# Substitutions in a minibinder against archaeal NADH-quinone oxidoreductase chain C

The target is NADH-quinone oxidoreductase chain C from Archaea.

Target sequence: MDTEIREYQDSWEGEIKGKLESQFPGKLTVTGTETRRVYVKADKAIIHDLCKFLHDELRFEHCASIAGVDMKDYMQVVYHIDNYTTYKGEMVEITTDLPNDDLHVHTVSDIWGGANWHERETWELFGIVFDEHPRLERLLTPDTYEFFPFRKSYKLRGWE

Starting binder sequence: SSYYDRRLAELEAQMDAALAEARKKYQNIVDLHEKKGQMSREEFKRRYEEAVAIYRAAMAIFYELVFQMEITLRLREAANQ

A model of the two together, with the target as the first chain:
Amino acid sequence: MDTEIREYQDSWEGEIKGKLESQFPGKLTVTGTETRRVYVKADKAIIHDLCKFLHDELRFEHCASIAGVDMKDYMQVVYHIDNYTTYKGEMVEITTDLPNDDLHVHTVSDIWGGANWHERETWELFGIVFDEHPRLERLLTPDTYEFFPFRKSYKLRGWE
Amino acid sequence: SSYYDRRLAELEAQMDAALAEARKKYQNIVDLHEKKGQMSREEFKRRYEEAVAIYRAAMAIFYELVFQMEITLRLREAANQ
Repeated sequence: MDTEIREYQDSWEGEIKGKLESQFPGKLTVTGTETRRVYVKADKAIIHDLCKFLHDELRFEHCASIAGVDMKDYMQVVYHIDNYTTYKGEMVEITTDLPNDDLHVHTVSDIWGGANWHERETWELFGIVFDEHPRLERLLTPDTYEFFPFRKSYKLRGWE
Repeated sequence: SSYYDRRLAELEAQMDAALAEARKKYQNIVDLHEKKGQMSREEFKRRYEEAVAIYRAAMAIFYELVFQMEITLRLREAANQ
């Protein structure tokens, strides 16, 4: 008995892949799946819509992390979104690339309250701006700090 | 309702304490940058990676409390319905 179609629809990760690709045709790529894991590369322009869809329609009720990655030629934002109500450890990882001359992506703090804190940390460490964030203020350091120490281009004091 | 209010107050205090610890670990990274000229590049890299790992462990504690706060808020909301 077949088939790839039936196996795809019978697995959680296959079902999620299908729903994401159907909802956002041409605007994201599911780059891989594993047991209870879906990996998604998305255009930065759809991050809010994608996260809203995950929360409202697919019931992903928790943003476990938002982190920056300095790829040198561009910046990347990584989201780990899960659904603790099923207790199955299901997670979607979203990655989006930001050009170095436009380190902006829309906030998702209106979708998940915990994202507020992750976005503030990410801005403070990397200088990635989350548009429409209600209070994008330093979390770790005094307001007078003027540098982003986790950027690879960060100039280290004491070496000049 | 009073149970959840007490739990939220406890979590808020724990979040404040965890964030204070994370700030200390972050400051260690900043202080290390200021001492960069006093060590080799290899020693700086080793100490930097260690300091970042310690900072991230401290932040993980804070984020676990944020998660518990979110769950508790949702449970209180459900109990009020």

Every structure described here, and every gain, loss or lack of change in binding, is computed rather than measured.

## Trial 1: Lys45Glu

Lys45Glu, in the binder's second helix, is predicted to strengthen binding greatly. Neither lysine nor glutamate keeps a steady contact with the target, but new contacts appear on the binder's first helix. There His33 settles against target Lys155, and Lys36 hydrogen-bonds to the backbone of target Lys155 and Arg157. The charge reversal may make it easier for this positively charged stretch of the target to approach. The variant becomes the current lead.

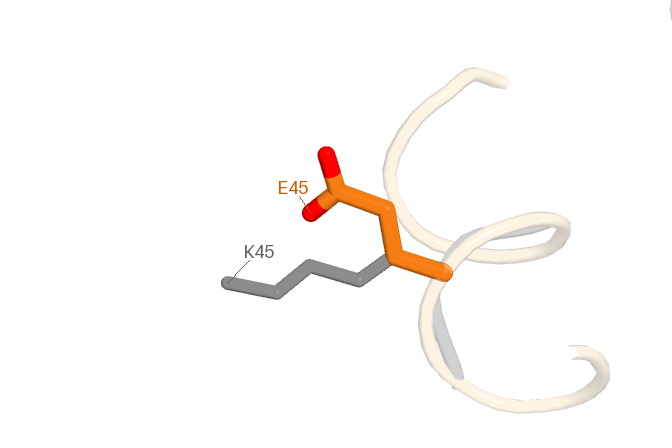
Lys45Glu, with the old side chain gray and the new one orange; target residues, blue in close-ups, are too distant to be drawn here. In every panel, a dashed line is a polar contact in that particular model; the text counts only contacts that most of the models share.

## Trial 2: Arg74Lys

With Arg74Lys, late in the second helix, computed binding stays about the same. The arginine forms a salt bridge with target Glu61 and both touches and hydrogen-bonds to target Tyr84. Lysine reproduces these interactions, which suggests that either long, positively charged side chain will serve. The current lead keeps Arg74.

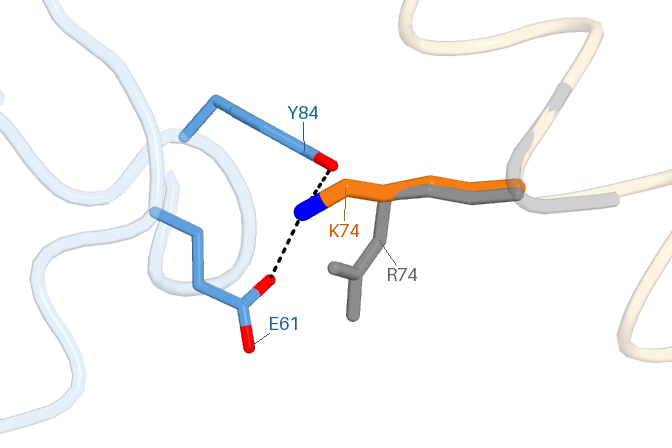
Arg74Lys beside target Glu61 and Tyr84.

## Trial 3: Arg23Leu

The first-helix substitution Arg23Leu is predicted to destabilize the complex severely. Arginine hydrogen-bonds to the backbone of target Leu139 while resting against target Leu140. Leucine still reaches Leu140, but its side chain has no hydrogen-bond donor. That missing bond is the likely cost, and a new contact between binder Tyr55 and target Leu125 does not make up for it. Arg23 stays.

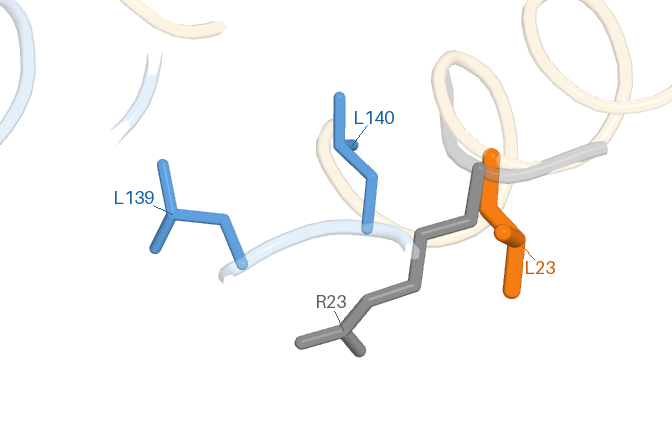
Arg23Leu with target Leu139 and Leu140.

## Trial 4: Arg23Pro

At the same position, Arg23Pro sends computed binding sharply down. As with leucine, the contact with target Leu140 survives, the bond to the Leu139 backbone disappears, and binder Tyr55 picks up target Leu125. Proline may also strain the helix, but the lost hydrogen bond is the explanation that fits both variants. The current lead is unchanged.

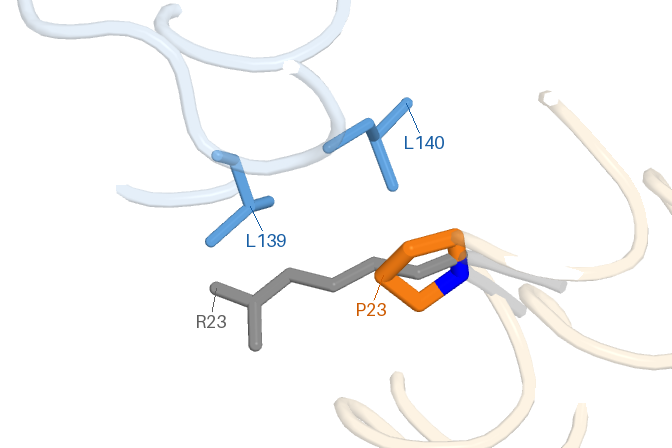
Arg23Pro next to target Leu139 and Leu140.

## Trial 5: Val30Leu

The variant with Val30Leu in the first helix is predicted to bind more tightly. In the current lead, valine touches target Tyr145. Leucine, longer by one carbon, keeps that contact and also reaches target Pro149, probably covering these two rings more fully. Its greater preference for helices may help as well. This variant, carrying Glu45 and Leu30, becomes the current lead.

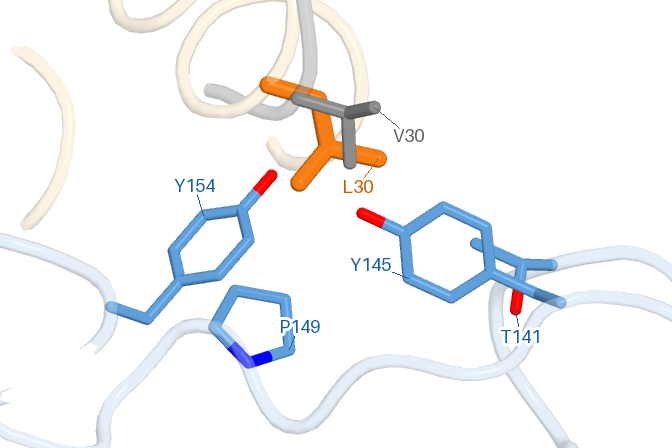
Val30Leu among target Thr141, Tyr145, Pro149 and Tyr154.

## Trial 6: Phe62Tyr

Phe62Tyr, in the second helix, is predicted to weaken binding greatly. Phenylalanine lies against target Trp117, a large aromatic residue well suited to nonpolar partners. The tyrosine variant cannot be placed reliably on the target, so its contacts are unknown. Its added hydroxyl may lack room or a hydrogen-bonding partner. The current lead retains Phe62.

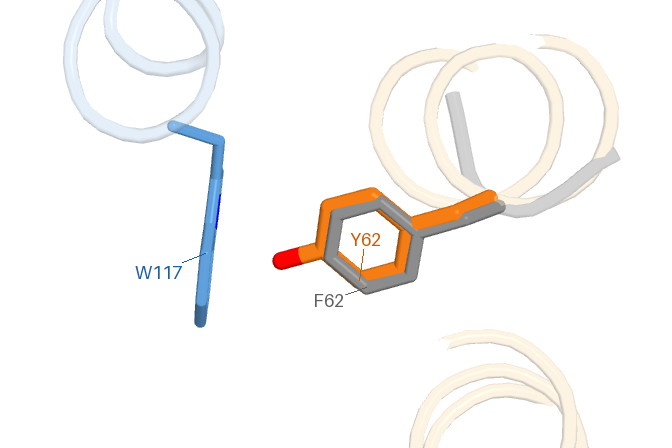
Phe62Tyr near target Trp117, with the variant laid onto the current lead's pose.

## Trial 7: Tyr26Glu

Computed binding goes down steeply with Tyr26Glu in the first helix. The tyrosine spans a mostly nonpolar patch formed by target Leu125, Leu140, Thr141 and Pro149. No dependable bound arrangement emerges for the variant. A reasonable inference is that glutamate covers less of this patch and brings a charge that is costly to bury there. Tyr26 is kept.

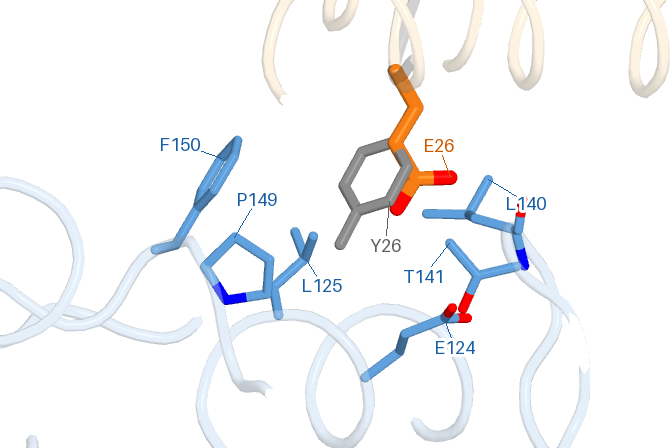
Tyr26Glu superimposed on the current lead's pose, with target Glu124, Leu125, Leu140, Thr141, Pro149 and Phe150.

## Trial 8: His33Leu

His33Leu, farther along the first helix, leaves predicted binding essentially unchanged. Histidine touches target Tyr154 and Lys155, whereas leucine touches only Tyr154. Either the Lys155 contact contributes little on its own, or leucine's nonpolar contact with the tyrosine offsets its loss. His33 remains in the current lead.

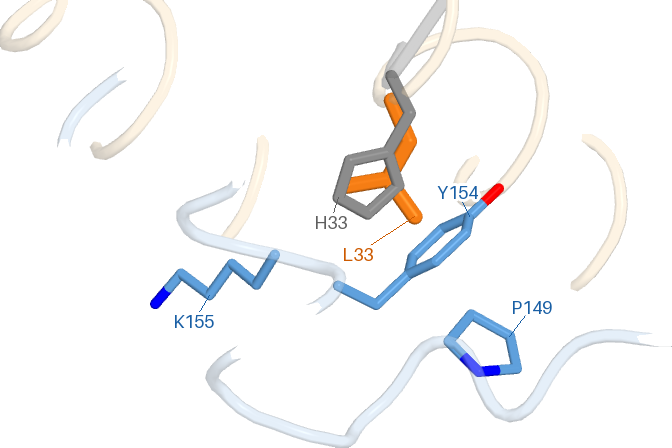
His33Leu alongside target Pro149, Tyr154 and Lys155.

## Trial 9: Met59Tyr

Midway along the second helix, Met59Tyr is predicted to destabilize the complex by a wide margin. Methionine rests against target Glu121, which also accepts hydrogen bonds from binder Tyr55 and Tyr63. The variant's position on the target is too uncertain to assign contacts. A rigid ring may not fit where the slender, flexible methionine does. The substitution is not carried forward.

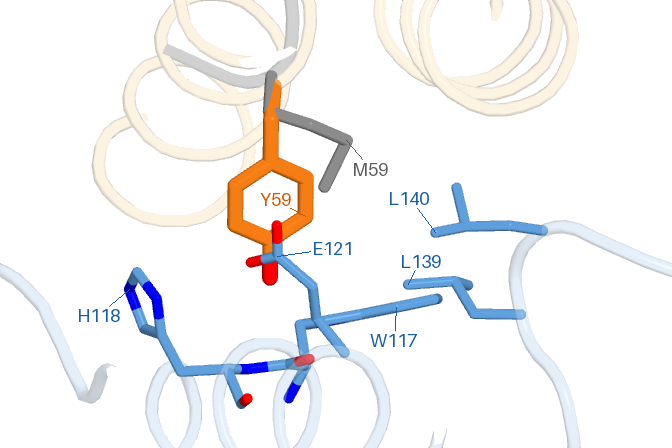
Met59Tyr overlaid on the current lead's pose, with target Trp117, His118, Glu121, Leu139 and Leu140.

## Trial 10: Phe67His

Computed binding holds roughly steady with Phe67His in the second helix. Phenylalanine sits against target His62 and Tyr84, and histidine meets the same pair. The site appears to accept a smaller, more polar ring without rewarding it. The current lead keeps Phe67.

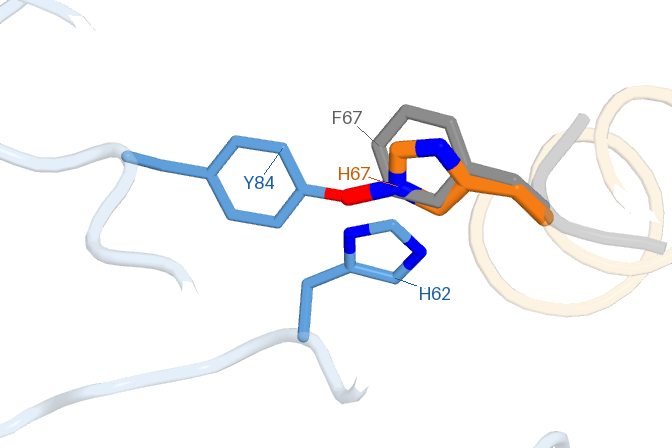
Phe67His with target His62 and Tyr84.

## Trial 11: Leu30Phe

With Leu30Phe in the first helix, the design is predicted to bind much more weakly. Phenylalanine keeps leucine's contacts with target Tyr145 and Pro149 and adds target Thr141, Phe147 and Tyr154. Binder Tyr48 also gains a hydrogen bond to the Pro149 backbone.

These contacts do not explain the result. One reading of all three side chains is that valine underfills the site, leucine fits it and phenylalanine crowds it, so touching more residues need not mean a better fit. Leu30 stays.

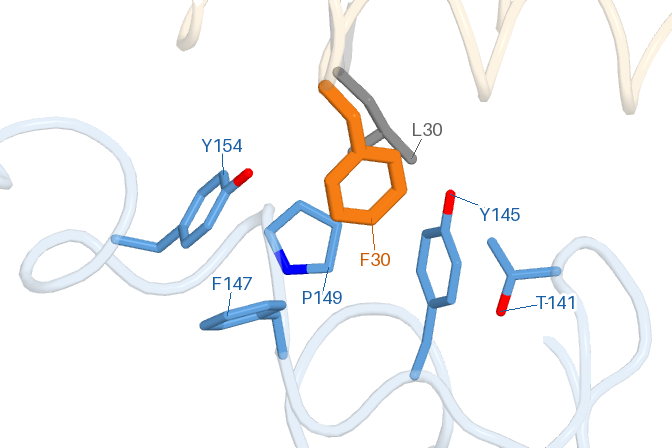
Leu30Phe among target Thr141, Tyr145, Phe147, Pro149 and Tyr154.

## Trial 12: Tyr63Glu

The second-helix substitution Tyr63Glu is predicted to weaken binding severely. Tyrosine nestles against target Trp117, His118 and Glu121, hydrogen-bonding to the backbone of the first and to both of the others. Glutamate retains only the contact and hydrogen bond with His118, and it places a negative charge close to Glu121. Lost interactions and charge repulsion probably both contribute. Tyr63 is retained.

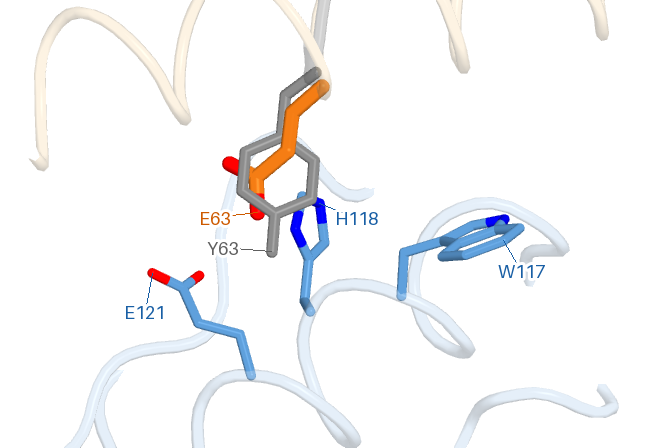
Tyr63Glu beside target Trp117, His118 and Glu121.

## Trial 13: Arg23Leu in the Leu30 background

When Arg23Leu is made in the current lead, which now carries Leu30, computed binding goes down, though less steeply than in trial 3. Leucine again keeps the contact with target Leu140 and gives up the hydrogen bond to the Leu139 backbone. This time binder Glu49 gains a salt bridge with target Lys155, which may soften the loss. Arg23 stays in place.

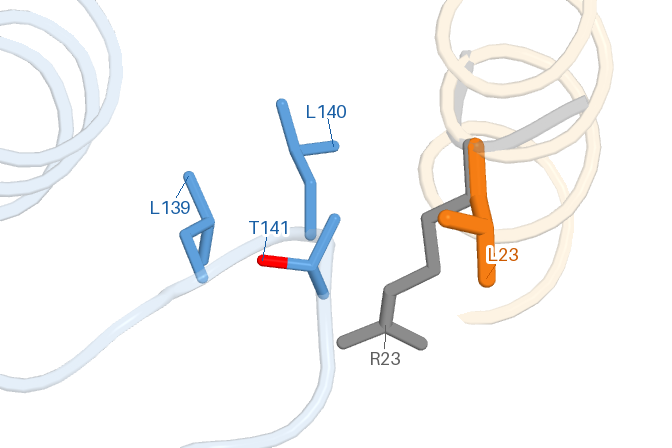
Arg23Leu with target Leu139, Leu140 and Thr141.

## Trial 14: Phe67Tyr

Phe67Tyr, in the second helix, makes no appreciable difference to predicted binding. Tyrosine lies against target His62 and Tyr84 just as phenylalanine does, and its hydroxyl adds no hydrogen bond to the target. The same chemical change carries a large predicted penalty at binder position 62, so tolerance of a hydroxyl seems to depend on the surroundings. The current lead still has Phe67.

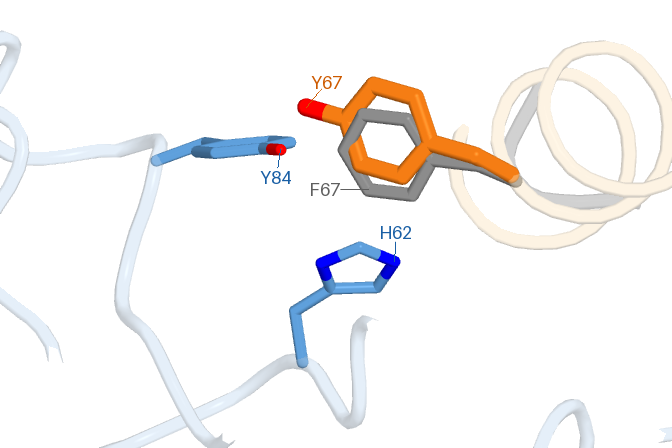
Phe67Tyr next to target His62 and Tyr84.

## Trial 15: Tyr55His

Tyr55His, also in the second helix, is predicted to destabilize the complex greatly. Tyrosine hydrogen-bonds to target Glu121 while touching target Leu140 and Phe150. Histidine keeps only the Leu140 contact, and the binder shifts on the target. The shorter side chain probably cannot reach the acidic partner and both nonpolar ones at once. Tyr55 is kept.

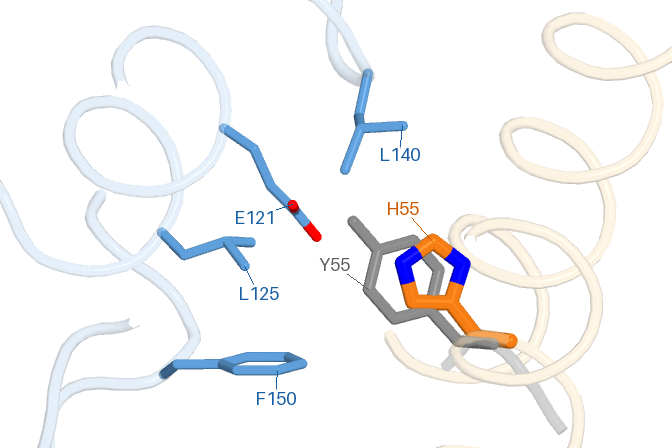
Tyr55His among target Glu121, Leu125, Leu140 and Phe150.

## Trial 16: Arg41Glu

The variant with Arg41Glu, near the start of the second helix, is predicted to bind more weakly. Arginine leans on target Trp159, whereas glutamate makes no lasting contact with the target. The interactions gained in trial 1 also vanish: binder His33 leaves target Lys155, and binder Lys36 loses its bonds to the backbone of target Lys155 and Arg157.

Arginine often pairs well with tryptophan's ring and may help hold this target segment in place. Adding negative charge to this part of the binder is thus no general recipe, and Arg41 stays.

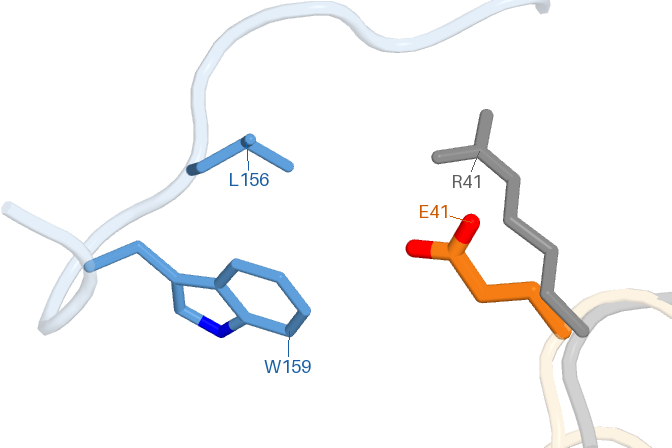
Arg41Glu near target Leu156 and Trp159.

## Trial 17: Lys36Gln

With Lys36Gln, late in the first helix, the complex is predicted to be about as stable as before. Lysine hydrogen-bonds to the backbone of target Lys155 and Arg157 and touches target Trp159. Glutamine keeps the Lys155 and Trp159 interactions and bonds to the backbone of target Gly158 in place of Arg157. Hydrogen bonding seems to matter more here than charge. The current lead retains Lys36.

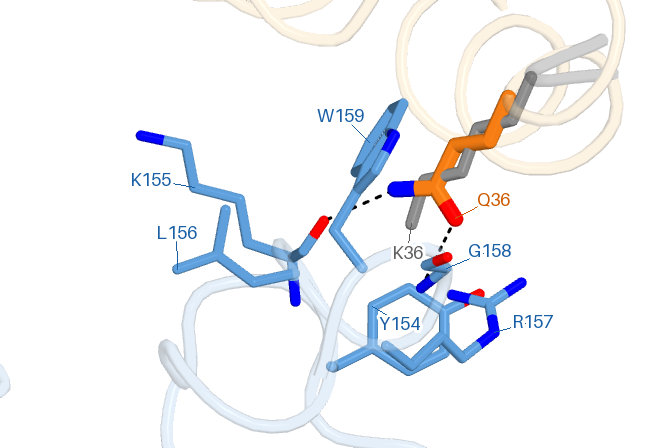
Lys36Gln along the target segment from Tyr154 to Trp159.

## Trial 18: Tyr63Gln

In the second helix, Tyr63Gln is predicted to weaken binding. Glutamine touches and hydrogen-bonds to target His118 but loses tyrosine's interactions with target Trp117 and Glu121. Elsewhere, binder Glu70 comes against target Gly113 and bonds to its backbone. The predicted loss is smaller than with glutamate, plausibly because a neutral amide does not repel Glu121, though the new Glu70 contacts could also help. Tyr63 remains.

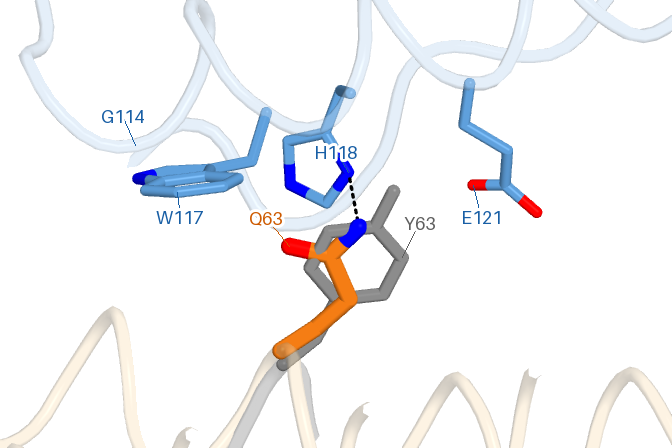
Tyr63Gln with target Gly114, Trp117, His118 and Glu121.

## The final design

The best design in the series is the trial 5 variant, which carries Lys45Glu and Val30Leu. It is predicted to bind far more tightly than the starting binder, and its interface is modelled with confidence.

Final binder sequence: SSYYDRRLAELEAQMDAALAEARKKYQNILDLHEKKGQMSREEFERRYEEAVAIYRAAMAIFYELVFQMEITLRLREAANQ

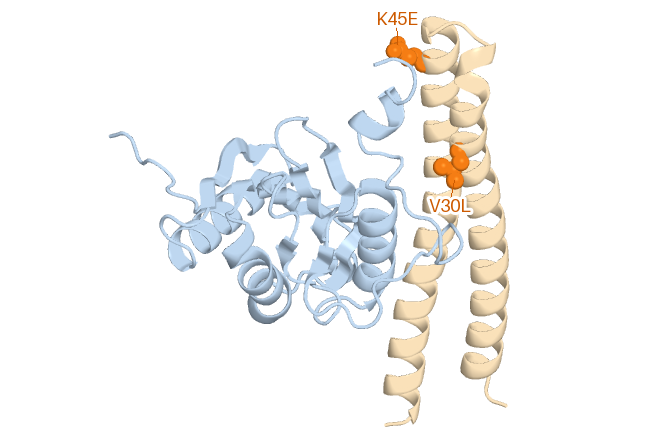
The whole final complex, with the target pale blue, the binder pale orange, and the side chains introduced by Val30Leu and Lys45Glu as orange spheres.

## What this target wants from a binder

The predictions favor a largely aromatic core on the binder. Tyr26 covers the nonpolar patch around target Leu140, and Phe62 meets target Trp117. Binder Tyr55 and Tyr63 combine ring contacts with hydrogen bonds to target Glu121, with the flexible Met59 between them. Binder position 23 does best with arginine, which bonds to the backbone of target Leu139, and position 30 with a medium-sized aliphatic side chain, leucine, against target Tyr145 and Pro149.

Near the target segment from Lys155 to Trp159, computed binding is higher with glutamate than lysine at binder position 45, apparently through an indirect effect, and with arginine than glutamate at 41. Other binder positions are more forgiving: histidine or leucine serves at 33, lysine or glutamine at 36, phenylalanine, histidine or tyrosine at 67, and arginine or lysine at 74.

The predictions argue against glutamate at binder positions 26, 41 and 63, shorter polar replacements for the core tyrosines, and side chains at 23 that cannot donate a hydrogen bond. They also disfavor bulky rings at 30 and 59 and an added hydroxyl at 62.